How does a nanobody grip a patch of β-strands where greasy side chains lie next to polar ones? It has to cover the hydrocarbon without stranding polar groups away from water. The target here is a bacterial quercetin 2,3-dioxygenase C-terminal cupin domain-containing protein, possibly just one domain of it.

Target sequence: MRLLGSRDGRDGSISIHQDVNLYTAVLQEGETVSHALADKRVAWLQVVRGAVHLNDQMLTAGDGAAIAQESQITLQGASNDSEVLLFNMAA

Starting nanobody: QVQLVESGGGLVQPGGSLRLSCAASGFTFSTALMNWYRQVPGQGLEWVTSIYEDIPPVYADSVKGRFTVSRDNPKSTVSLQMNSLKPEDTGVYYCMAFRASGGGEEHWGQGTQVTVSS

Folding the sequences together gives this model.
Amino acid sequence: MRLLGSRDGRDGSISIHQDVNLYTAVLQEGETVSHALADKRVAWLQVVRGAVHLNDQMLTAGDGAAIAQESQITLQGASNDSEVLLFNMAA
Amino acid sequence: QVQLVESGGGLVQPGGSLRLSCAASGFTFSTALMNWYRQVPGQGLEWVTSIYEDIPPVYADSVKGRFTVSRDNPKSTVSLQMNSLKPEDTGVYYCMAFRASGGGEEHWGQGTQVTVSS
Repeated sequence: MRLLGSRDGRDGSISIHQDVNLYTAVLQEGETVSHALADKRVAWLQVVRGAVHLNDQMLTAGDGAAIAQESQITLQGASNDSEVLLFNMAA
Repeated sequence: QVQLVESGGGLVQPGGSLRLSCAASGFTFSTALMNWYRQVPGQGLEWVTSIYEDIPPVYADSVKGRFTVSRDNPKSTVSLQMNSLKPEDTGVYYCMAFRASGGGEEHWGQGTQVTVSS
């Protein structure tokens, strides 16, 4: 996943005032990416277009999901050119 | 009690403009991830835009360049300026707040109807 925004502006990302990391990914069908979710963090996953499997659940464009109390977020493209945003936030 | 109330919807001709507003109460607005979604009749919910703090807002491809989201933290409001409206923009527009507290909380408004028709 690619980092777009963070509190310290690292890795070319935009600086923000809150403890949040914003990520993006574009996945082809069957392509898998994993993202570590540290203890006491909560994530919001937004499907921008296409479809993805979030663990065992299929999400399509317009769907979003809150993720908590998981050590790892696993995404798999369910269609080509599936795009997501992930907000990794301090709880 | 958490509450989100959308307003500003209506009937407009193609090429016209509308400004939607979402008034929030009952939570710390400045730290919430604020979103606009829309529901087109007979279709699922479509994400329109997200705005968080000073990060440049992100937009769905279908509205990029035509819609502008903004937030006013002192007034606990988020707004959606919709320009160059098309019939495809017709739908019920929902404001949604996501908060990291309590393992993640999502709060939805009741929606406001936007109709783009000649």

All structures and outcomes here come from prediction, and real binding may differ. Numbering is sequential along each chain, with no antibody scheme.

At the start, binder L33, M96, F98, A100 and E106 cover a nonpolar area around target W44, F87 and M89. CDR2 lies along target I14 to L22, while the framework meets target Q46, V48, R49 and L85. Each round is compared with the best design so far, the reference.

## Round 1: E106P

The predicted effect of E106P is unfavorable for binding. Binder E106, in CDR3, rests against target W44, and with proline the model finds no convincing arrangement of the complex. Proline restricts the backbone and removes its NH, which may distort the loop. The edit is dropped.

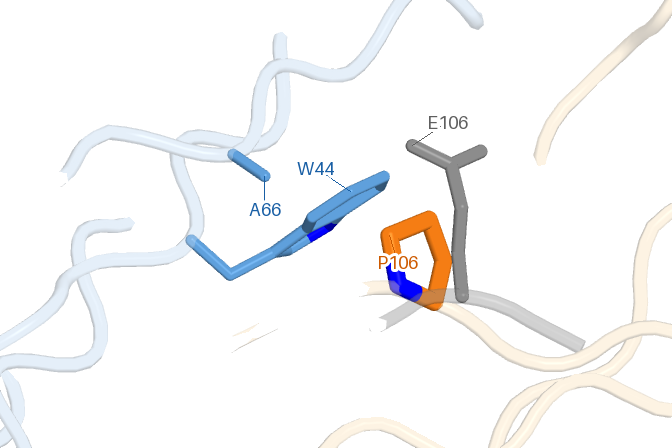
E106P near target W44 and A66, with the old side chain gray, the new one orange and target residues blue. Here and below, any dashes link polar atoms that lie close in one sampled model; the text goes by what most predictions agree on, which may be fewer bonds.

## Round 2: Y52M

With Y52M in place, predicted binding rises. In CDR2, the tyrosine lies against target Q18, V20 and M89, while methionine keeps only the nonpolar pair. Next door, binder E53 stops packing against target Q18 and now hydrogen-bonds to it through the backbone. A flexible, nonpolar chain may settle here more easily than a rigid ring. Y52M enters the reference.

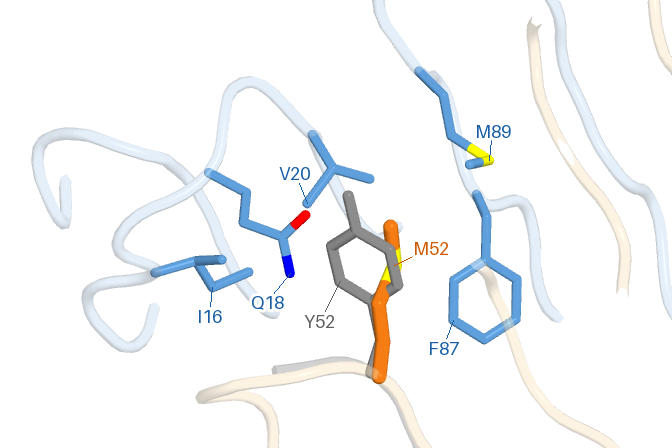
Y52M with target I16, Q18, V20, F87 and M89.

## Round 3: D54N/F98V/A100V

Edited by D54N/F98V/A100V, the binder is expected to bind much less strongly. In the reference, D54 of CDR2 touches target H17. In CDR3, F98 spans target V42, A43, W44, A66 and M89, and A100 also meets that methionine. The variant cannot be placed reliably. Shrinking the broad phenylalanine is a plausible cause, but the edits cannot be separated, and none is kept.

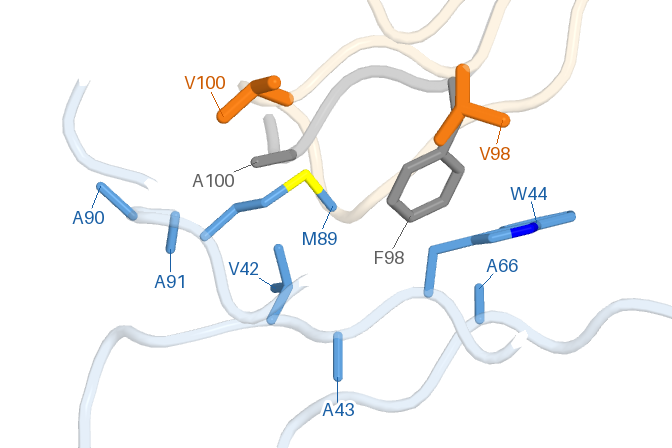
F98V and A100V with target V42, A43, W44, A66, M89, A90 and A91.

## Round 4: G104I

The short version for G104I: likely worse binding. This CDR3 glycine only grazes target V42, whereas isoleucine reaches target A66, I67 and A68. Meanwhile binder A100 shifts from target M89 to A91. The new contacts may come at the price of a displaced loop, so glycine stays.

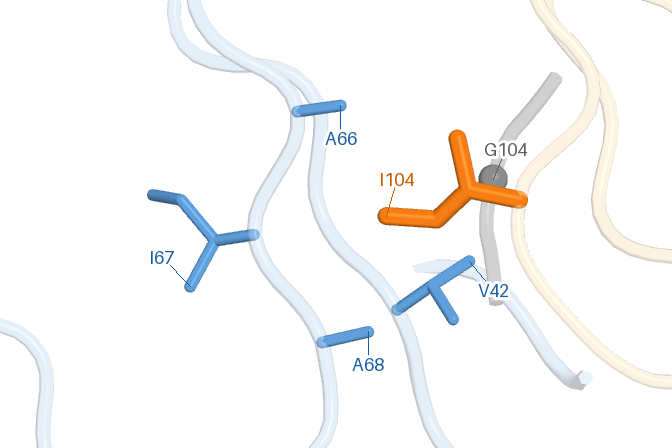
G104I with target V42, A66, I67 and A68.

## Round 5: S30R/G103Y/G104S

With S30R/G103Y/G104S, the modelled association seems to deteriorate. Binder position 30, in CDR1, just brushes target Q18 either way. In CDR3, Y103 loses the glycine's faint contacts with target V42 and A68, while S104 settles against that valine.

Binder R99 picks up target M89 and a hydrogen bond to the backbone of target A90, but binder A100 again leaves the methionine. This suggests another loop shift, though no single edit can be blamed. All three are discarded.

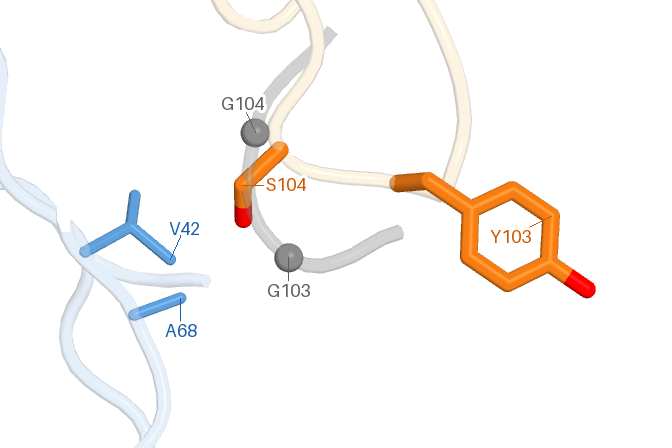
G104S and G103Y with target V42 and A68.

## Round 6: F98L

Note on F98L: predicted binding goes down. Phenylalanine touches target V42, A43, W44, A66 and M89, but leucine retains only W44. Being hydrophobic is apparently not enough here, and the ring's reach and flat face probably matter. F98 stays.

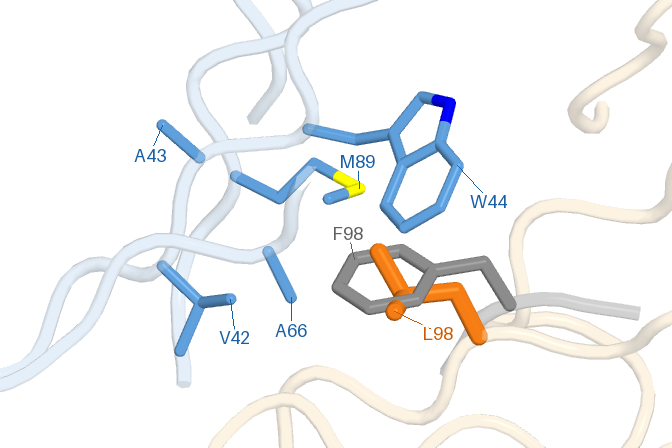
F98L with target V42, A43, W44, A66 and M89.

## Round 7: E53R

The computed effect of E53R is favorable for binding. The CDR2 glutamate's backbone hydrogen-bonds to target Q18, whereas arginine only skims target H17 and Q18. The backbone of binder T31 now bonds to that glutamine instead. Binder L33 gains target M89, and binder M52 moves from target M89 to F87.

Arginine shows no salt bridge, so the benefit may come from this reseating of its neighbours. E53R is carried forward.

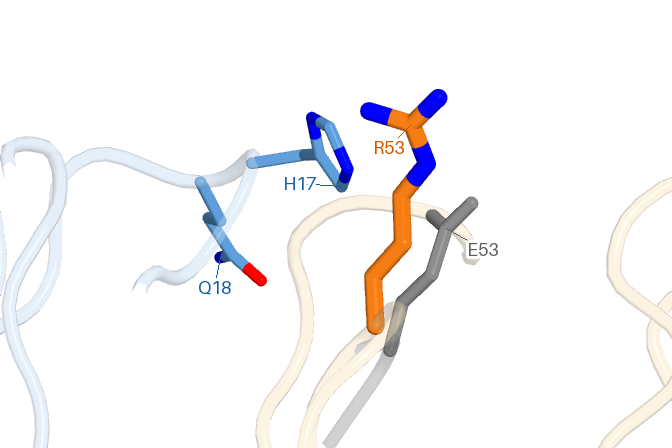
E53R with target H17 and Q18.

## Round 8: A100Y

With A100Y in place, predicted binding falls sharply. Tyrosine keeps the alanine's contact with target M89, adds target A90 and hydrogen-bonds to target Q18. Yet binder L33, S50 and M52 lose their contacts with target M89, F87 and Q18, respectively. The large ring may be propping the surfaces apart, despite looking well connected itself. Alanine is retained.

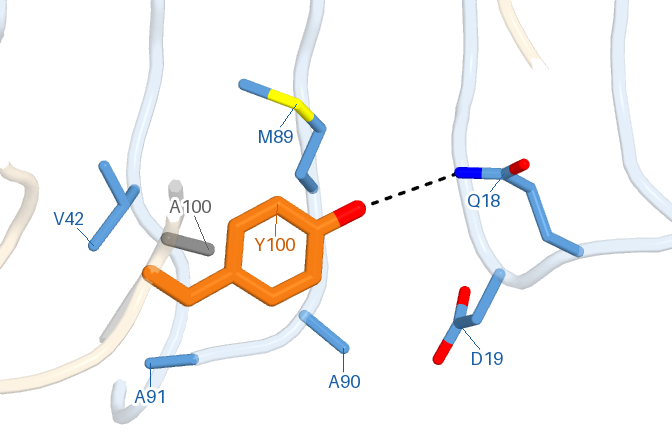
A100Y with target Q18, D19, V42, M89, A90 and A91.

## Round 9: S30Y

Edited by S30Y, the binder is expected to bind about as strongly as before. Serine and tyrosine both make only glancing contact with target Q18. This CDR1 position probably faces mostly solvent, leaving the ring little to bury. The reference keeps serine.

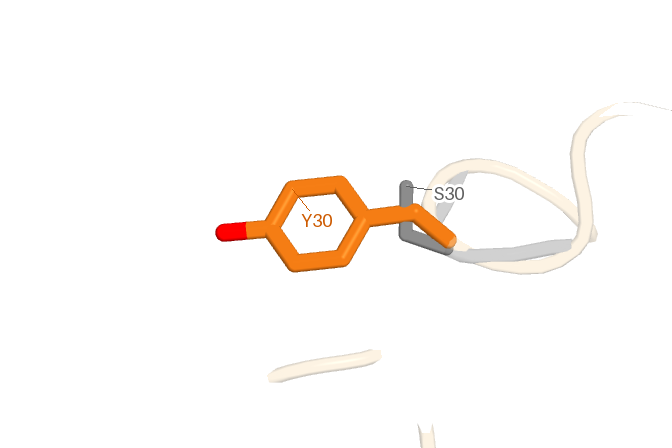
S30Y, with no target residue near enough to be drawn.

## Round 10: F98I/A100W/E106V

The short version for F98I/A100W/E106V: likely much worse binding. These CDR3 positions normally cover target V42, A43, W44, A66 and M89, and no dependable complex emerges after the change. Losing the ring at binder position 98 and adding bulk at 100 echo rounds 6 and 8, although each edit's share is unknown. The set is dropped.

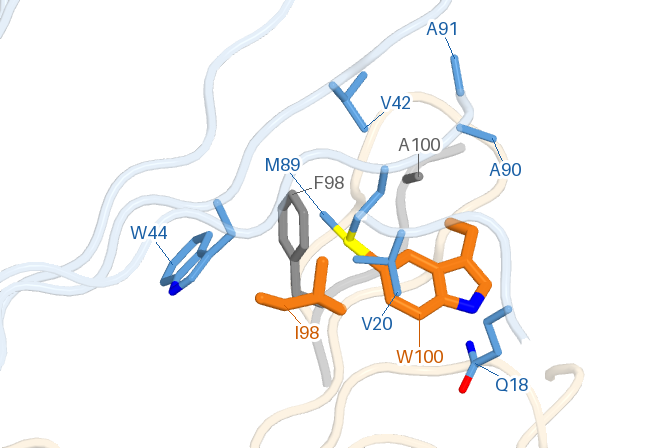
F98I and A100W with target Q18, V20, V42, W44, M89, A90 and A91.

## Round 11: S50I

With S50I, the modelled association seems to improve greatly. At the start of CDR2, serine touches target F87, and isoleucine reaches both F87 and Q46. A branched hydrocarbon probably fills space beside the target's ring that a small hydroxyl-bearing side chain covers poorly.

Binder T31, W47 and M52 gain packing against target Q18, G62 and M89, respectively. The gain comes even though binder L33 loses target M89 and binder Y37 gives up both packing and hydrogen bonding with target Q46. S50I joins the reference.

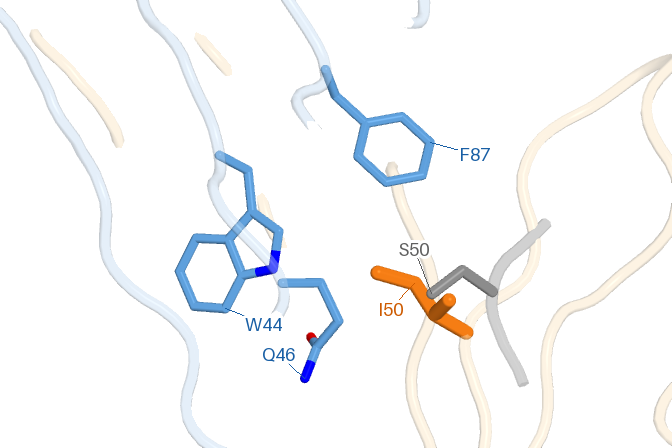
S50I with target W44, Q46 and F87.

## Round 12: V58F/E105I/E106K

Note on V58F/E105I/E106K: predicted binding goes up. In CDR2, valine touches target V48 and L85, while phenylalanine bridges target L22 and L85. Binder position 105 has no consistent contact either way. K106 lies against target W44 just as glutamate does, suggesting that either long side chain can serve.

Binder W47 gains target V48, binder L33 regains target M89, binder M52 swaps target M89 for I16, and binder R53 leaves target Q18. A ring between two leucines is an appealing explanation, but V58F is never tested alone. All three edits are kept.

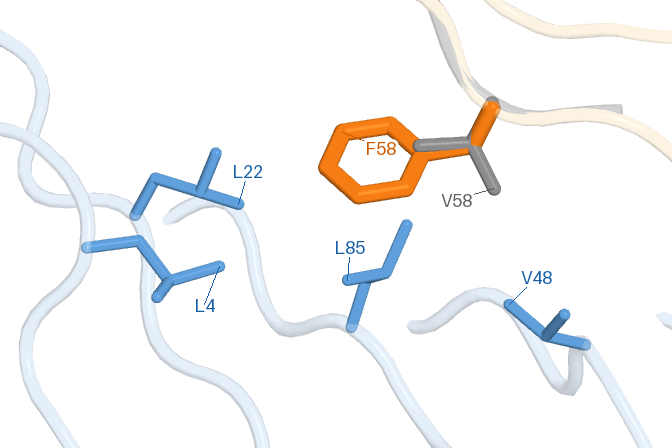
V58F with target L4, L22, V48 and L85.

## Round 13: L33Y

The predicted effect of L33Y is strongly unfavorable for binding. This CDR1 leucine nestles among target W44, F87 and M89, and with tyrosine the binder has no credible placement. A longer, rigid side chain with a hydroxyl probably fits this nonpolar spot badly. Leucine stays.

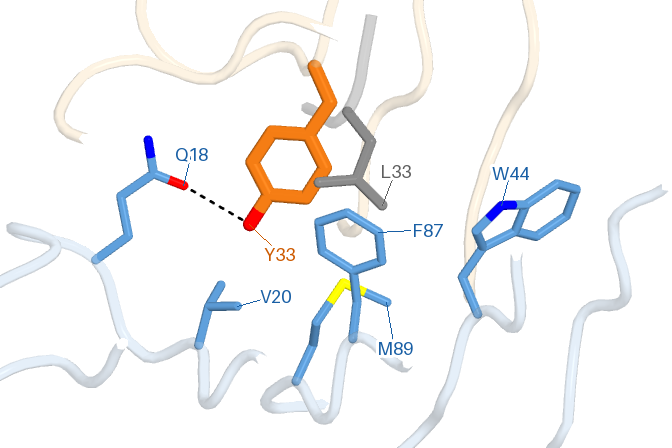
L33Y with target Q18, V20, W44, F87 and M89.

## Round 14: M52R

With M52R in place, predicted binding falls steeply. Methionine now touches target I16, V20 and F87. Arginine keeps V20, reaches target M89 and hydrogen-bonds to target Q18. Binder S30, R53 and D54 gain contacts around target H17 and Q18, but binder T31 loses its hold on the glutamine and binder W47 leaves target V48.

Placing a charge among nonpolar groups probably costs more than the new bonds repay. Methionine, the least polar residue tried here, is retained.

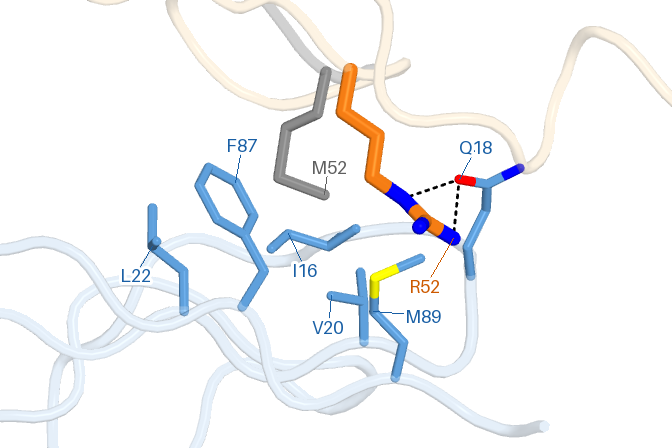
M52R with target I16, Q18, V20, L22, F87 and M89.

## Round 15: D54G

Edited by D54G, the binder is expected to bind less strongly. The aspartate rests on target I16 and hydrogen-bonds to both the backbone and side chain of target H17. Glycine merely skirts target I14, S15 and I16. The backbone bond to target Q18 passes from binder T31 to R53, T31 stops packing there, and binder L33 loses target M89. Aspartate seems to anchor CDR2 to this target loop, and it stays.

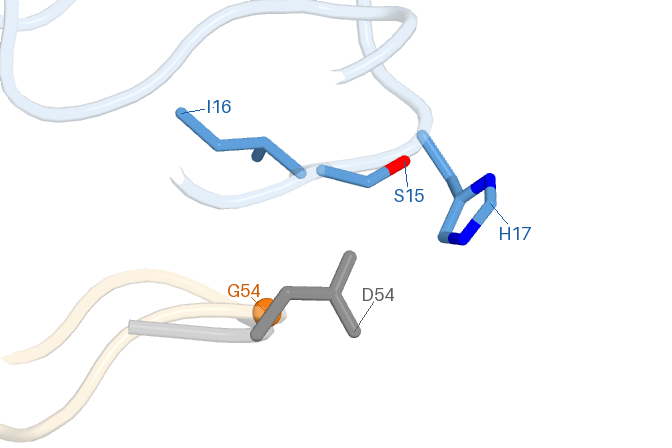
D54G with target S15, I16 and H17.

## Round 16: F98T

The short version for F98T: likely far worse binding. Phenylalanine covers target V42, W44, A66 and M89, while the threonine variant yields no trustworthy complex. Threonine is smaller and more polar than leucine, which fits its larger predicted loss. The edit is dropped.

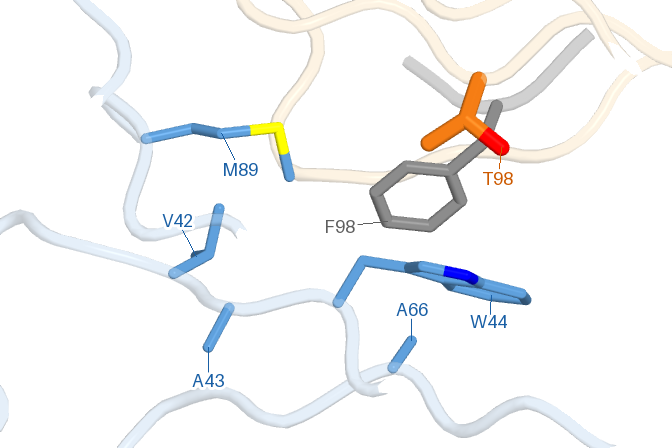
F98T with target V42, A43, W44, A66 and M89.

## The resulting design

The best design carries S50I/Y52M/E53R/V58F/E105I/E106K. It is predicted to bind far better than the start, with a confidently modelled interface.

Final sequence: QVQLVESGGGLVQPGGSLRLSCAASGFTFSTALMNWYRQVPGQGLEWVTIIMRDIPPFYADSVKGRFTVSRDNPKSTVSLQMNSLKPEDTGVYYCMAFRASGGGIKHWGQGTQVTVSS

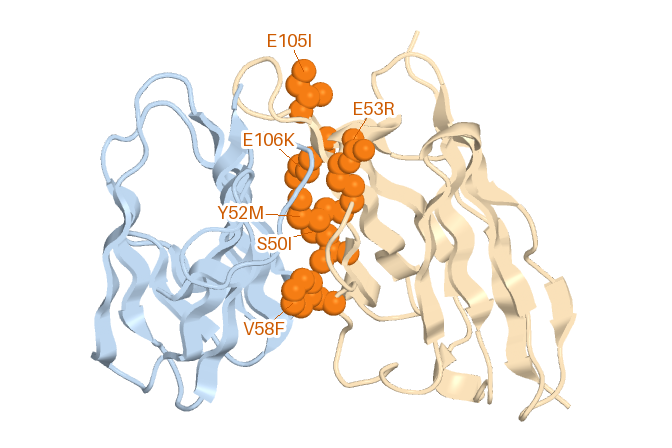
The final complex, with the target pale blue, the binder pale orange and side chains that differ from the start as orange spheres.

## What this target wants

The predictions favor closely fitted nonpolar cover over target W44, F87 and M89. On the binder, that means a broad aromatic F98, a compact L33, a branched I50, a flexible M52 and a small A100, with M96 also against the target tryptophan. Binder I55 and F58 extend the cover toward target I14, I16, L22 and L85, and W47 lies over target Q46, V48 and G62. The support for F58, I105 and K106 is only joint.

Around that core, the modelled interface uses polar anchors: binder D54 to target H17, the binder T31 backbone to target Q18, and binder D61 to target R49, although binder K64 brings a like charge near that arginine. Arginine is favored over glutamate at binder position 53, while position 30 appears tolerant.

On the binder, the predictions argue against shrinking F98, putting tyrosine at 33 or 100, placing arginine at 52, removing the D54 side chain, adding bulk at G104 or using proline at 106. They favor judging an edit by the whole interface, since a side chain can gain contacts while its neighbours lose theirs.